Target, a DUF3791 domain-containing protein from Lentisphaerota: MTQEEKKLAFISFCVEEYKTRIGAEGGKVMDFFRRNGVLDYLLENYEVLHSFGANEIIKDIECFLRNRNKSL
Starting binder, a nanobody (VHH): QVKLQESGGGLVQPGGSLRLSCASSVPLSDFNIMGWYRQAPGKQRELVAGILRLGSTAYADSVKGRFTISRDDAKNTVFLQMNSLTTEDTAVYYCNAIALWGGGTYSYWGQGTQVTVSS

In silico complex, binder last:
Amino acid sequence: MTQEEKKLAFISFCVEEYKTRIGAEGGKVMDFFRRNGVLDYLLENYEVLHSFGANEIIKDIECFLRNRNKSL
Amino acid sequence: QVKLQESGGGLVQPGGSLRLSCASSVPLSDFNIMGWYRQAPGKQRELVAGILRLGSTAYADSVKGRFTISRDDAKNTVFLQMNSLTTEDTAVYYCNAIALWGGGTYSYWGQGTQVTVSS
């Protein structure tokens, strides 16, 4: 897989894990992440973030969002 | 403003150990992600180890079981304990930290410390 394909797969993974955590629709989660800077955060830090497990990533995203007073 | 300073590099024989330090000019709690990267001659810089604000750690496959990242918030310092070193670990090691402020992401790098593993 190309580096871009790996990054997109990582994003999809994070959206699905977050969707499962809050019981939301995947398309709604993707748009929420895009609008609130989560996608950029994940892409910019792909190299380090993709090495952590699912639970740790979702907690990190939740921390990111709480720091910005954002919720779905 | 934010400054990261690496130390602890040097020359070591294969099988030896080194401990790198990364001192921060600000509290480590200001960072969401901290990590160690390395760059060998003729190669791209690669992640070695990362640590999140909440304490979770991750490692490159090539260093798992040999390297340990840790942090001491009281000393504003992140460490990399490197054991069972091989010549493949020869590189400049860089400390990196990621801060989240005002909706932005800010990346900070140290100047690097040389690690040379040679018999």

The site lies mostly on helices of the target, with Y41, N45, E47, V48, L49, E56, K59, D60, C63, F64, N67 and R68, plus S51 and F52 in a loop. Greasy and aromatic side chains sit here among charged ones. Residues in both chains are numbered sequentially as shown, not by an antibody scheme. All structures and outcomes below come from a structure prediction model; no assay measured any of them.

In the starting model, I33 in the binder's first loop (CDR1) rested on the target's Y41, N45, V48 and L49, and framework residue L47 met V48. In the second loop (CDR2), L52 lay against F52, A58 against S51 and F52, and S56 touched F52 and E56 while hydrogen bonding to E56. From the third loop (CDR3), I98 reached N45 and L100 covered Y41 and F64. This was the first current lead.

Step one was T57V, in CDR2. The predicted effect was neutral, and the current lead stayed as it was. T57 only grazed the target's F52, and V57 did the same. T105, in CDR3, picked up a hydrogen bond to the target's R68, but that brought no clear gain. Swapping a small polar side chain for a similarly sized greasy one probably matters little where contact is so light.

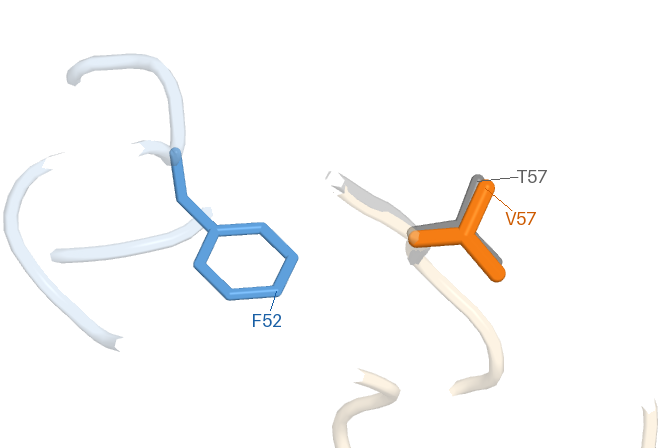
T57V in close-up with the target's F52, the old side chain in gray, the new one in orange and the target in blue. Here and below, any dashes link polar atoms that lie close in one sampled model; the text follows the consensus of the predictions, so the two can differ.

Step two was S56M, also in CDR2. The predicted effect was negative, so S56 was kept. The serine had touched F52 and E56 and hydrogen bonded to E56. The methionine still lay against both and reached K59 as well, but the hydrogen bond was gone. Losing a polar partner for the charged E56 may be part of the cost.

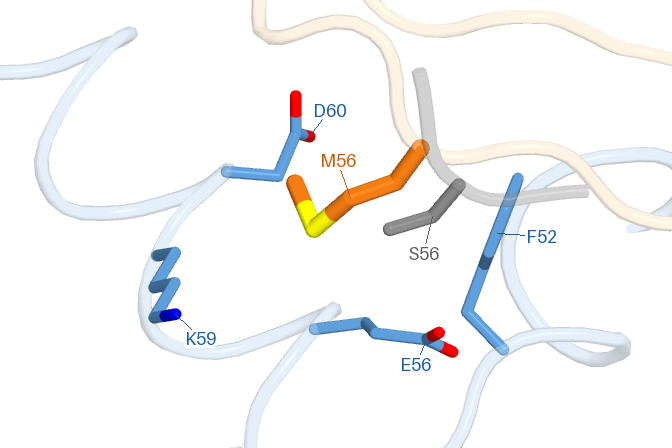
S56M in close-up with the target's F52, E56, K59 and D60.

Step three was G50W, at the base of CDR2. The predicted effect was strongly negative, and G50 remained. The glycine had lightly brushed the target's V48 and F52. With tryptophan there, the model could not place the binder reliably, so there are no new contacts to interpret. The likely problem is size: a bulky ring replaced a residue with no side chain, close to the target.

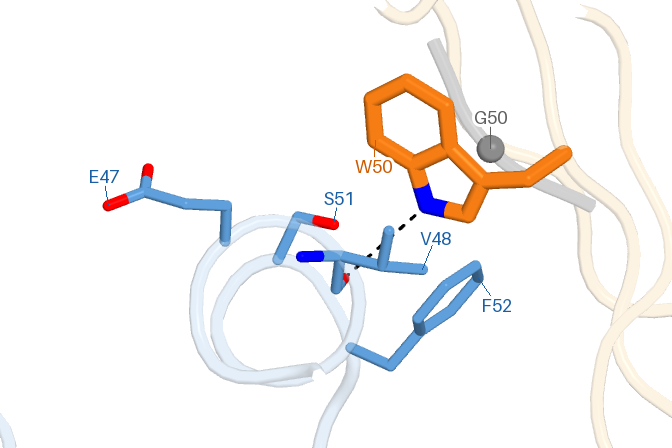
G50W in close-up with the target's E47, V48, S51 and F52.

Step four moved to CDR3 with G103R. The predicted effect was neutral, and the change was not carried forward. G103 had skimmed the target's R68; R103 made light contact with R68 and R35. Both of those are positively charged, so another arginine probably had little to gain from them.

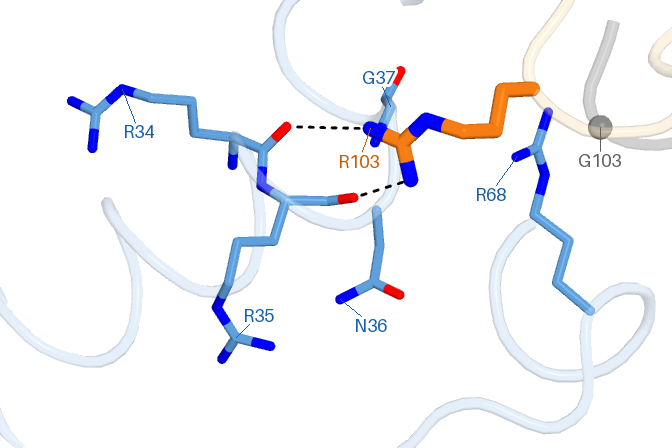
G103R in close-up with the target's R34, R35, N36, G37 and R68.

Step five paired S56M with G103L. The predicted effect was again neutral, and the current lead stood. M56 touched F52 and E56 without the serine's hydrogen bond, while L103 brushed R68 much as the glycine had. Elsewhere in CDR2, R53 gained contact with C63 and L54 with K59. Those additions may have offset the lost hydrogen bond, but the pair cannot show what each change did.

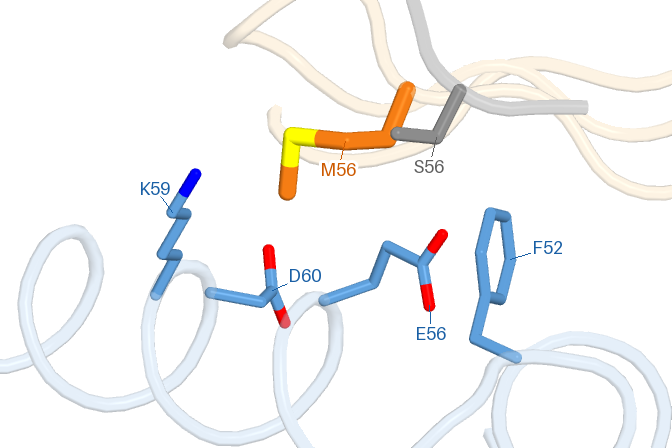
S56M, from the paired step, in close-up with the target's F52, E56, K59 and D60.

Step six made two neighboring changes in CDR3, L100V and W101S. The predicted effect was positive, and both were carried into a new current lead. L100 had covered Y41 and F64; the smaller V100 kept those contacts and added N67 and R68. W101 had no steady contact with the target, whereas the backbone of S101 hydrogen bonded to R68. N32 also gained a hydrogen bond to N67, G102 a backbone-to-backbone one with N67, and L54 contact with K59. Smaller side chains may have let this loop sit closer, though the two changes cannot be separated.

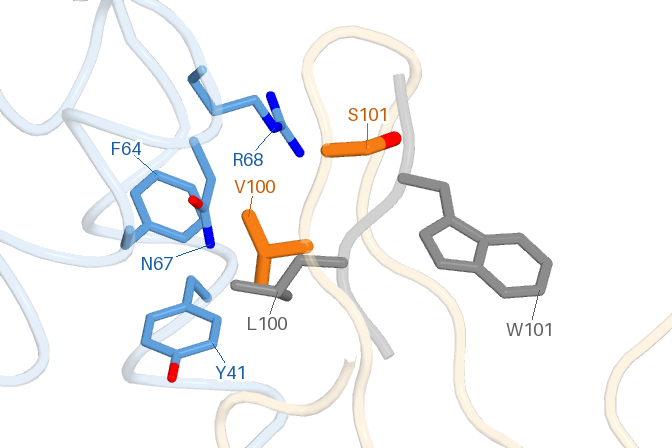
L100V and W101S in close-up with the target's Y41, F64, N67 and R68.

Step seven combined N32I in CDR1 with T105R in CDR3. The predicted effect was strongly negative, and neither change was kept. N32 had hydrogen bonded to N67; I32 instead lay against Y41 and F64. T105 had only grazed the target, while R105 contacted D40 and Y41 and formed a salt bridge with E44. I98 regained N45, but the S101 backbone bond to R68 disappeared. A new salt bridge evidently did not make up for the polar contacts lost, and the fault cannot be pinned on either change.

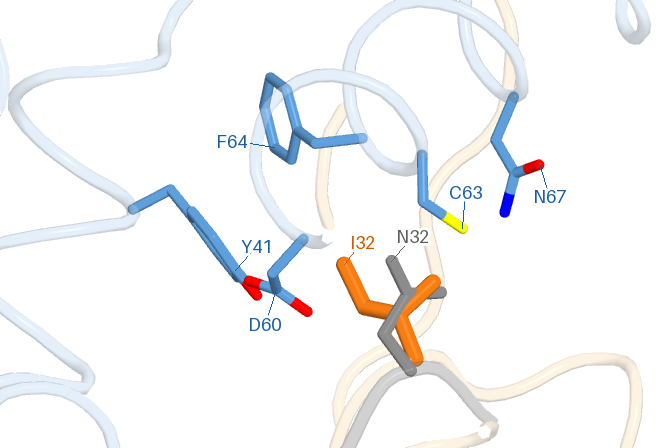
N32I in close-up with the target's Y41, D60, C63, F64 and N67.

Step eight was L52E, in the middle of CDR2. The predicted effect was strongly negative, and L52 stayed. The leucine had lain against the target's F52. With glutamate the model had no reliable placement for the binder. A negative charge is a poor partner for an aromatic ring, and the acidic E56 and D60 nearby probably make it less welcome still.

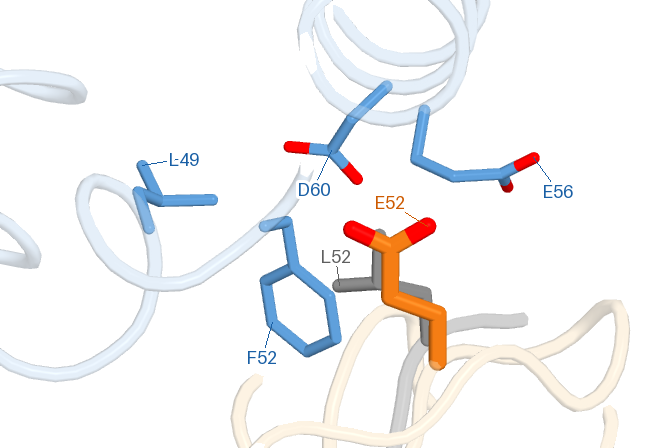
L52E in close-up with the target's L49, F52, E56 and D60.

Step nine joined I33R in CDR1 to L52I in CDR2. The predicted effect was strongly negative, and both original residues remained. I33 had rested on Y41, N45, V48 and L49, and L52 on F52; neither replacement was placed with confidence. Putting a charged arginine where isoleucine met greasy residues is the more obvious suspect, but the step does not isolate it from L52I.

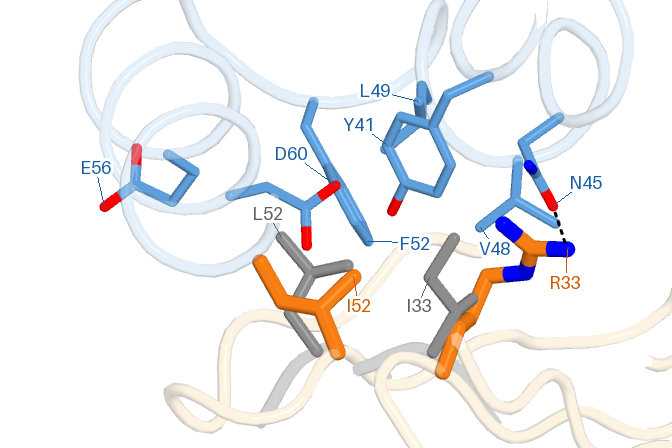
I33R and L52I in close-up with the target's Y41, N45, V48, L49, F52, E56 and D60.

Step ten returned to CDR3 with S101N and G104Y. The predicted effect was negative, and the current lead was unchanged. The S101 backbone bond to R68 was lost, and N101 made no steady contact in its place. Y104 touched R68 only lightly, as G104 had. N32 lost its hydrogen bond to N67, and V100 came away from N67 and R68. The larger side chains may have disturbed the loop's fit, but which one mattered is unclear.

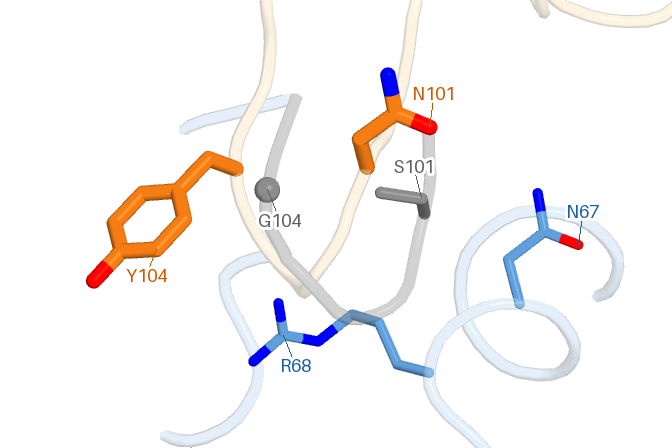
S101N and G104Y in close-up with the target's N67 and R68.

Step eleven tried S56A in CDR2 with G102S in CDR3. The predicted effect was neutral, and neither was carried forward. In this lead S56 touched F52 but no longer bonded to E56, so alanine had no such bond to lose; A56 met both F52 and E56. S102 preserved the backbone-to-backbone hydrogen bond with N67, which does not depend on the side chain.

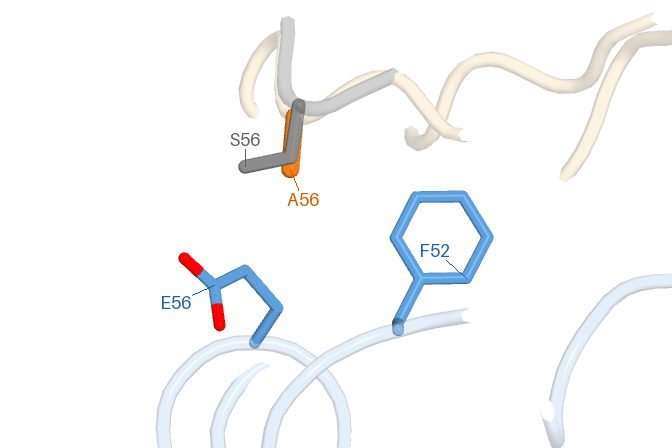
S56A in close-up with the target's F52 and E56.

Step twelve placed two aspartates in CDR2, G50D and S56D. The predicted effect was strongly negative, and both were dropped. G50 had brushed V48 and F52, and S56 had touched F52; neither aspartate was placed confidently. Added negative charge near the greasy V48 and F52 and the acidic E56 is a plausible cause, though the two changes were not tested apart.

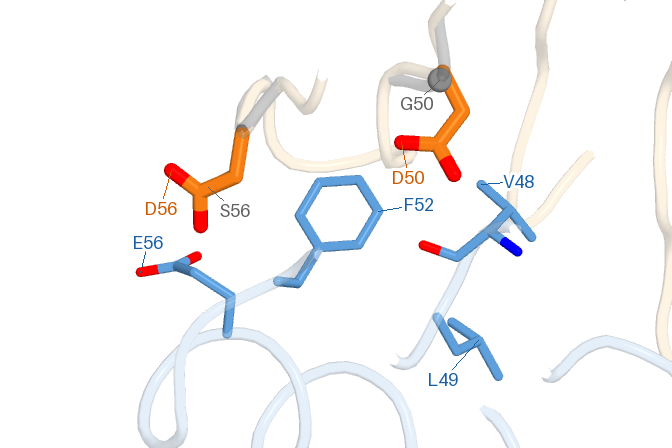
G50D and S56D, laid onto the earlier design's pose, with the target's V48, L49, F52 and E56.

Step thirteen was L54I, in CDR2. The predicted effect was positive, and I54 joined the current lead. L54 had lain against K59; I54 touched both E56 and K59, and neighboring L52 gained contact with D60. The side chain stayed greasy and the same size, so the benefit probably lies in its different branching suiting this spot.

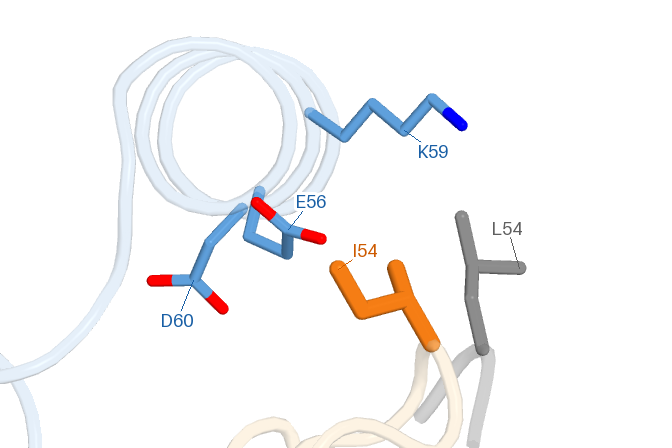
L54I in close-up with the target's E56, K59 and D60.

Step fourteen was L52G. The predicted effect was negative, and L52 was retained. The leucine had covered L49, F52 and D60, while the glycine merely skimmed F52 and E56. S56 gained contact with E56 and a backbone hydrogen bond to it, and A58 reached V48, but N32 lost its bond to N67. Removing the greasy side chain probably cost more than those gains returned.

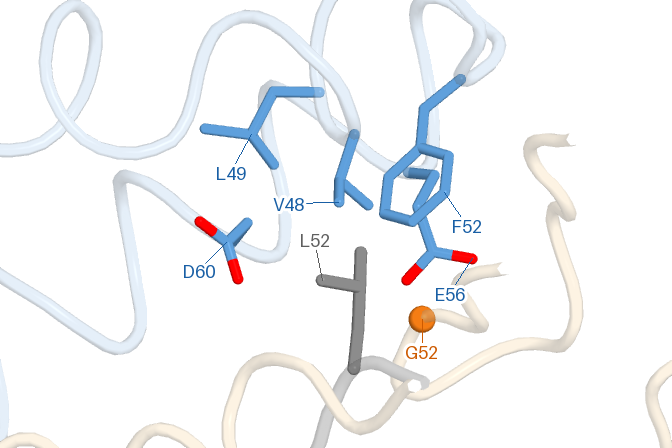
L52G in close-up with the target's V48, L49, F52, E56 and D60.

Step fifteen put two aromatics into CDR2, L52F and T57W. The predicted effect was strongly negative, and neither was kept. L52 had been in contact with L49, F52 and D60, and T57 had grazed F52; the model placed neither new ring reliably. Excess bulk is the likely trouble, but the step does not say which ring caused it.

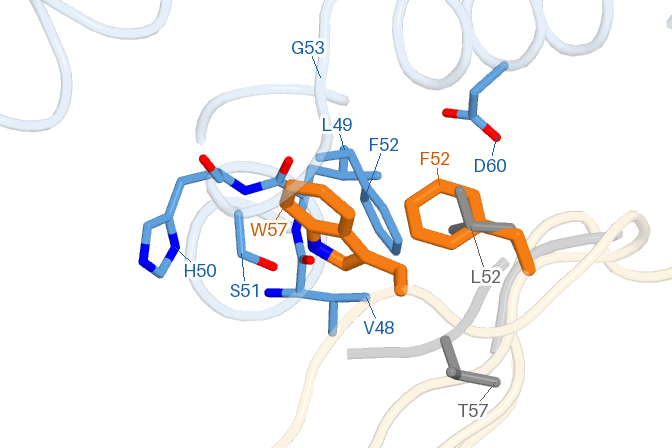
L52F and T57W, laid onto the earlier design's pose, with the target's V48, L49, H50, S51, F52, G53 and D60.

Step sixteen paired R53L with T57I, again in CDR2. The predicted effect was positive, and both changes entered the current lead. L53 kept the arginine's contact with C63, and I57 grazed F52 as T57 had. I54 also reached D60, and T105 met F64. A greasy side chain may suit C63 better than a charged one, but the credit belongs to the pair.

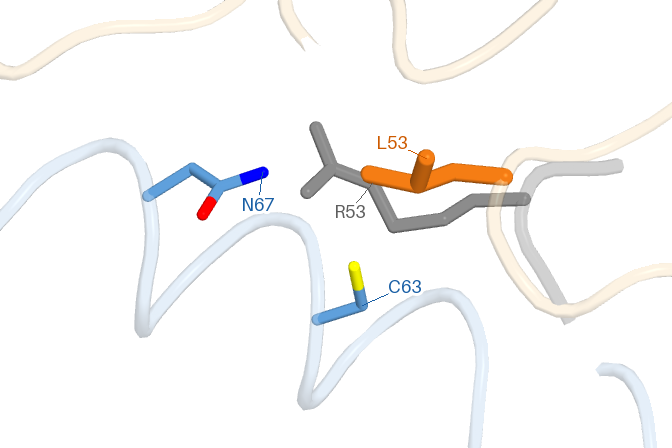
R53L in close-up with the target's C63 and N67.

That lead is the overall best, carrying L100V, W101S, L54I, R53L and T57I, with predicted binding far better than the start's: QVKLQESGGGLVQPGGSLRLSCASSVPLSDFNIMGWYRQAPGKQRELVAGILLIGSIAYADSVKGRFTISRDDAKNTVFLQMNSLTTEDTAVYYCNAIAVSGGGTYSYWGQGTQVTVSS

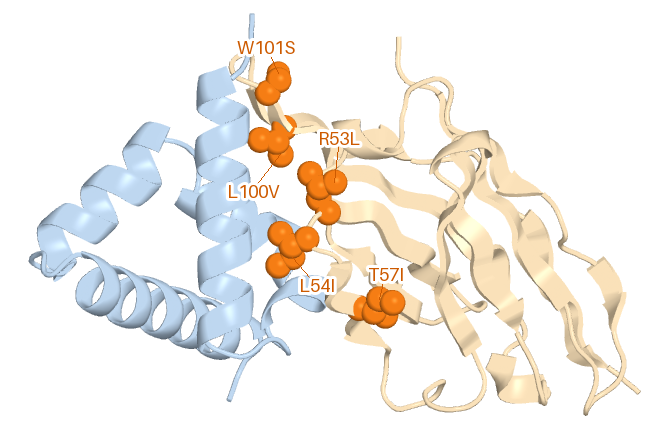
The whole final complex, with the target in pale blue, the binder in pale orange and the side chains that differ from the start as orange spheres.

For this target, the predictions favor a greasy core flanked by a few polar contacts. Position 52 carries much of it and wants leucine: glutamate and glycine each failed alone, while isoleucine and phenylalanine failed only in company. I33 covers Y41, N45, V48 and L49 and is best left greasy, though arginine was tested only alongside L52I. At 54, isoleucine is favored over leucine. Leucine at 53 and isoleucine at 57 did well together; valine at 57 was neutral. Position 50 should stay glycine, since tryptophan alone was strongly unfavorable. Position 56 tolerates small residues; methionine gave mixed results, and aspartate failed alongside G50D. In CDR3, V100 and S101 work as a pair, with backbone bonds from S101 and G102 reaching R68 and N67. N32 adds a hydrogen bond to N67 that looks worth keeping, though its replacement was never tested alone. Position 103 offers little leverage. What to avoid, above all, is bulk at position 50 and negative charge at position 52.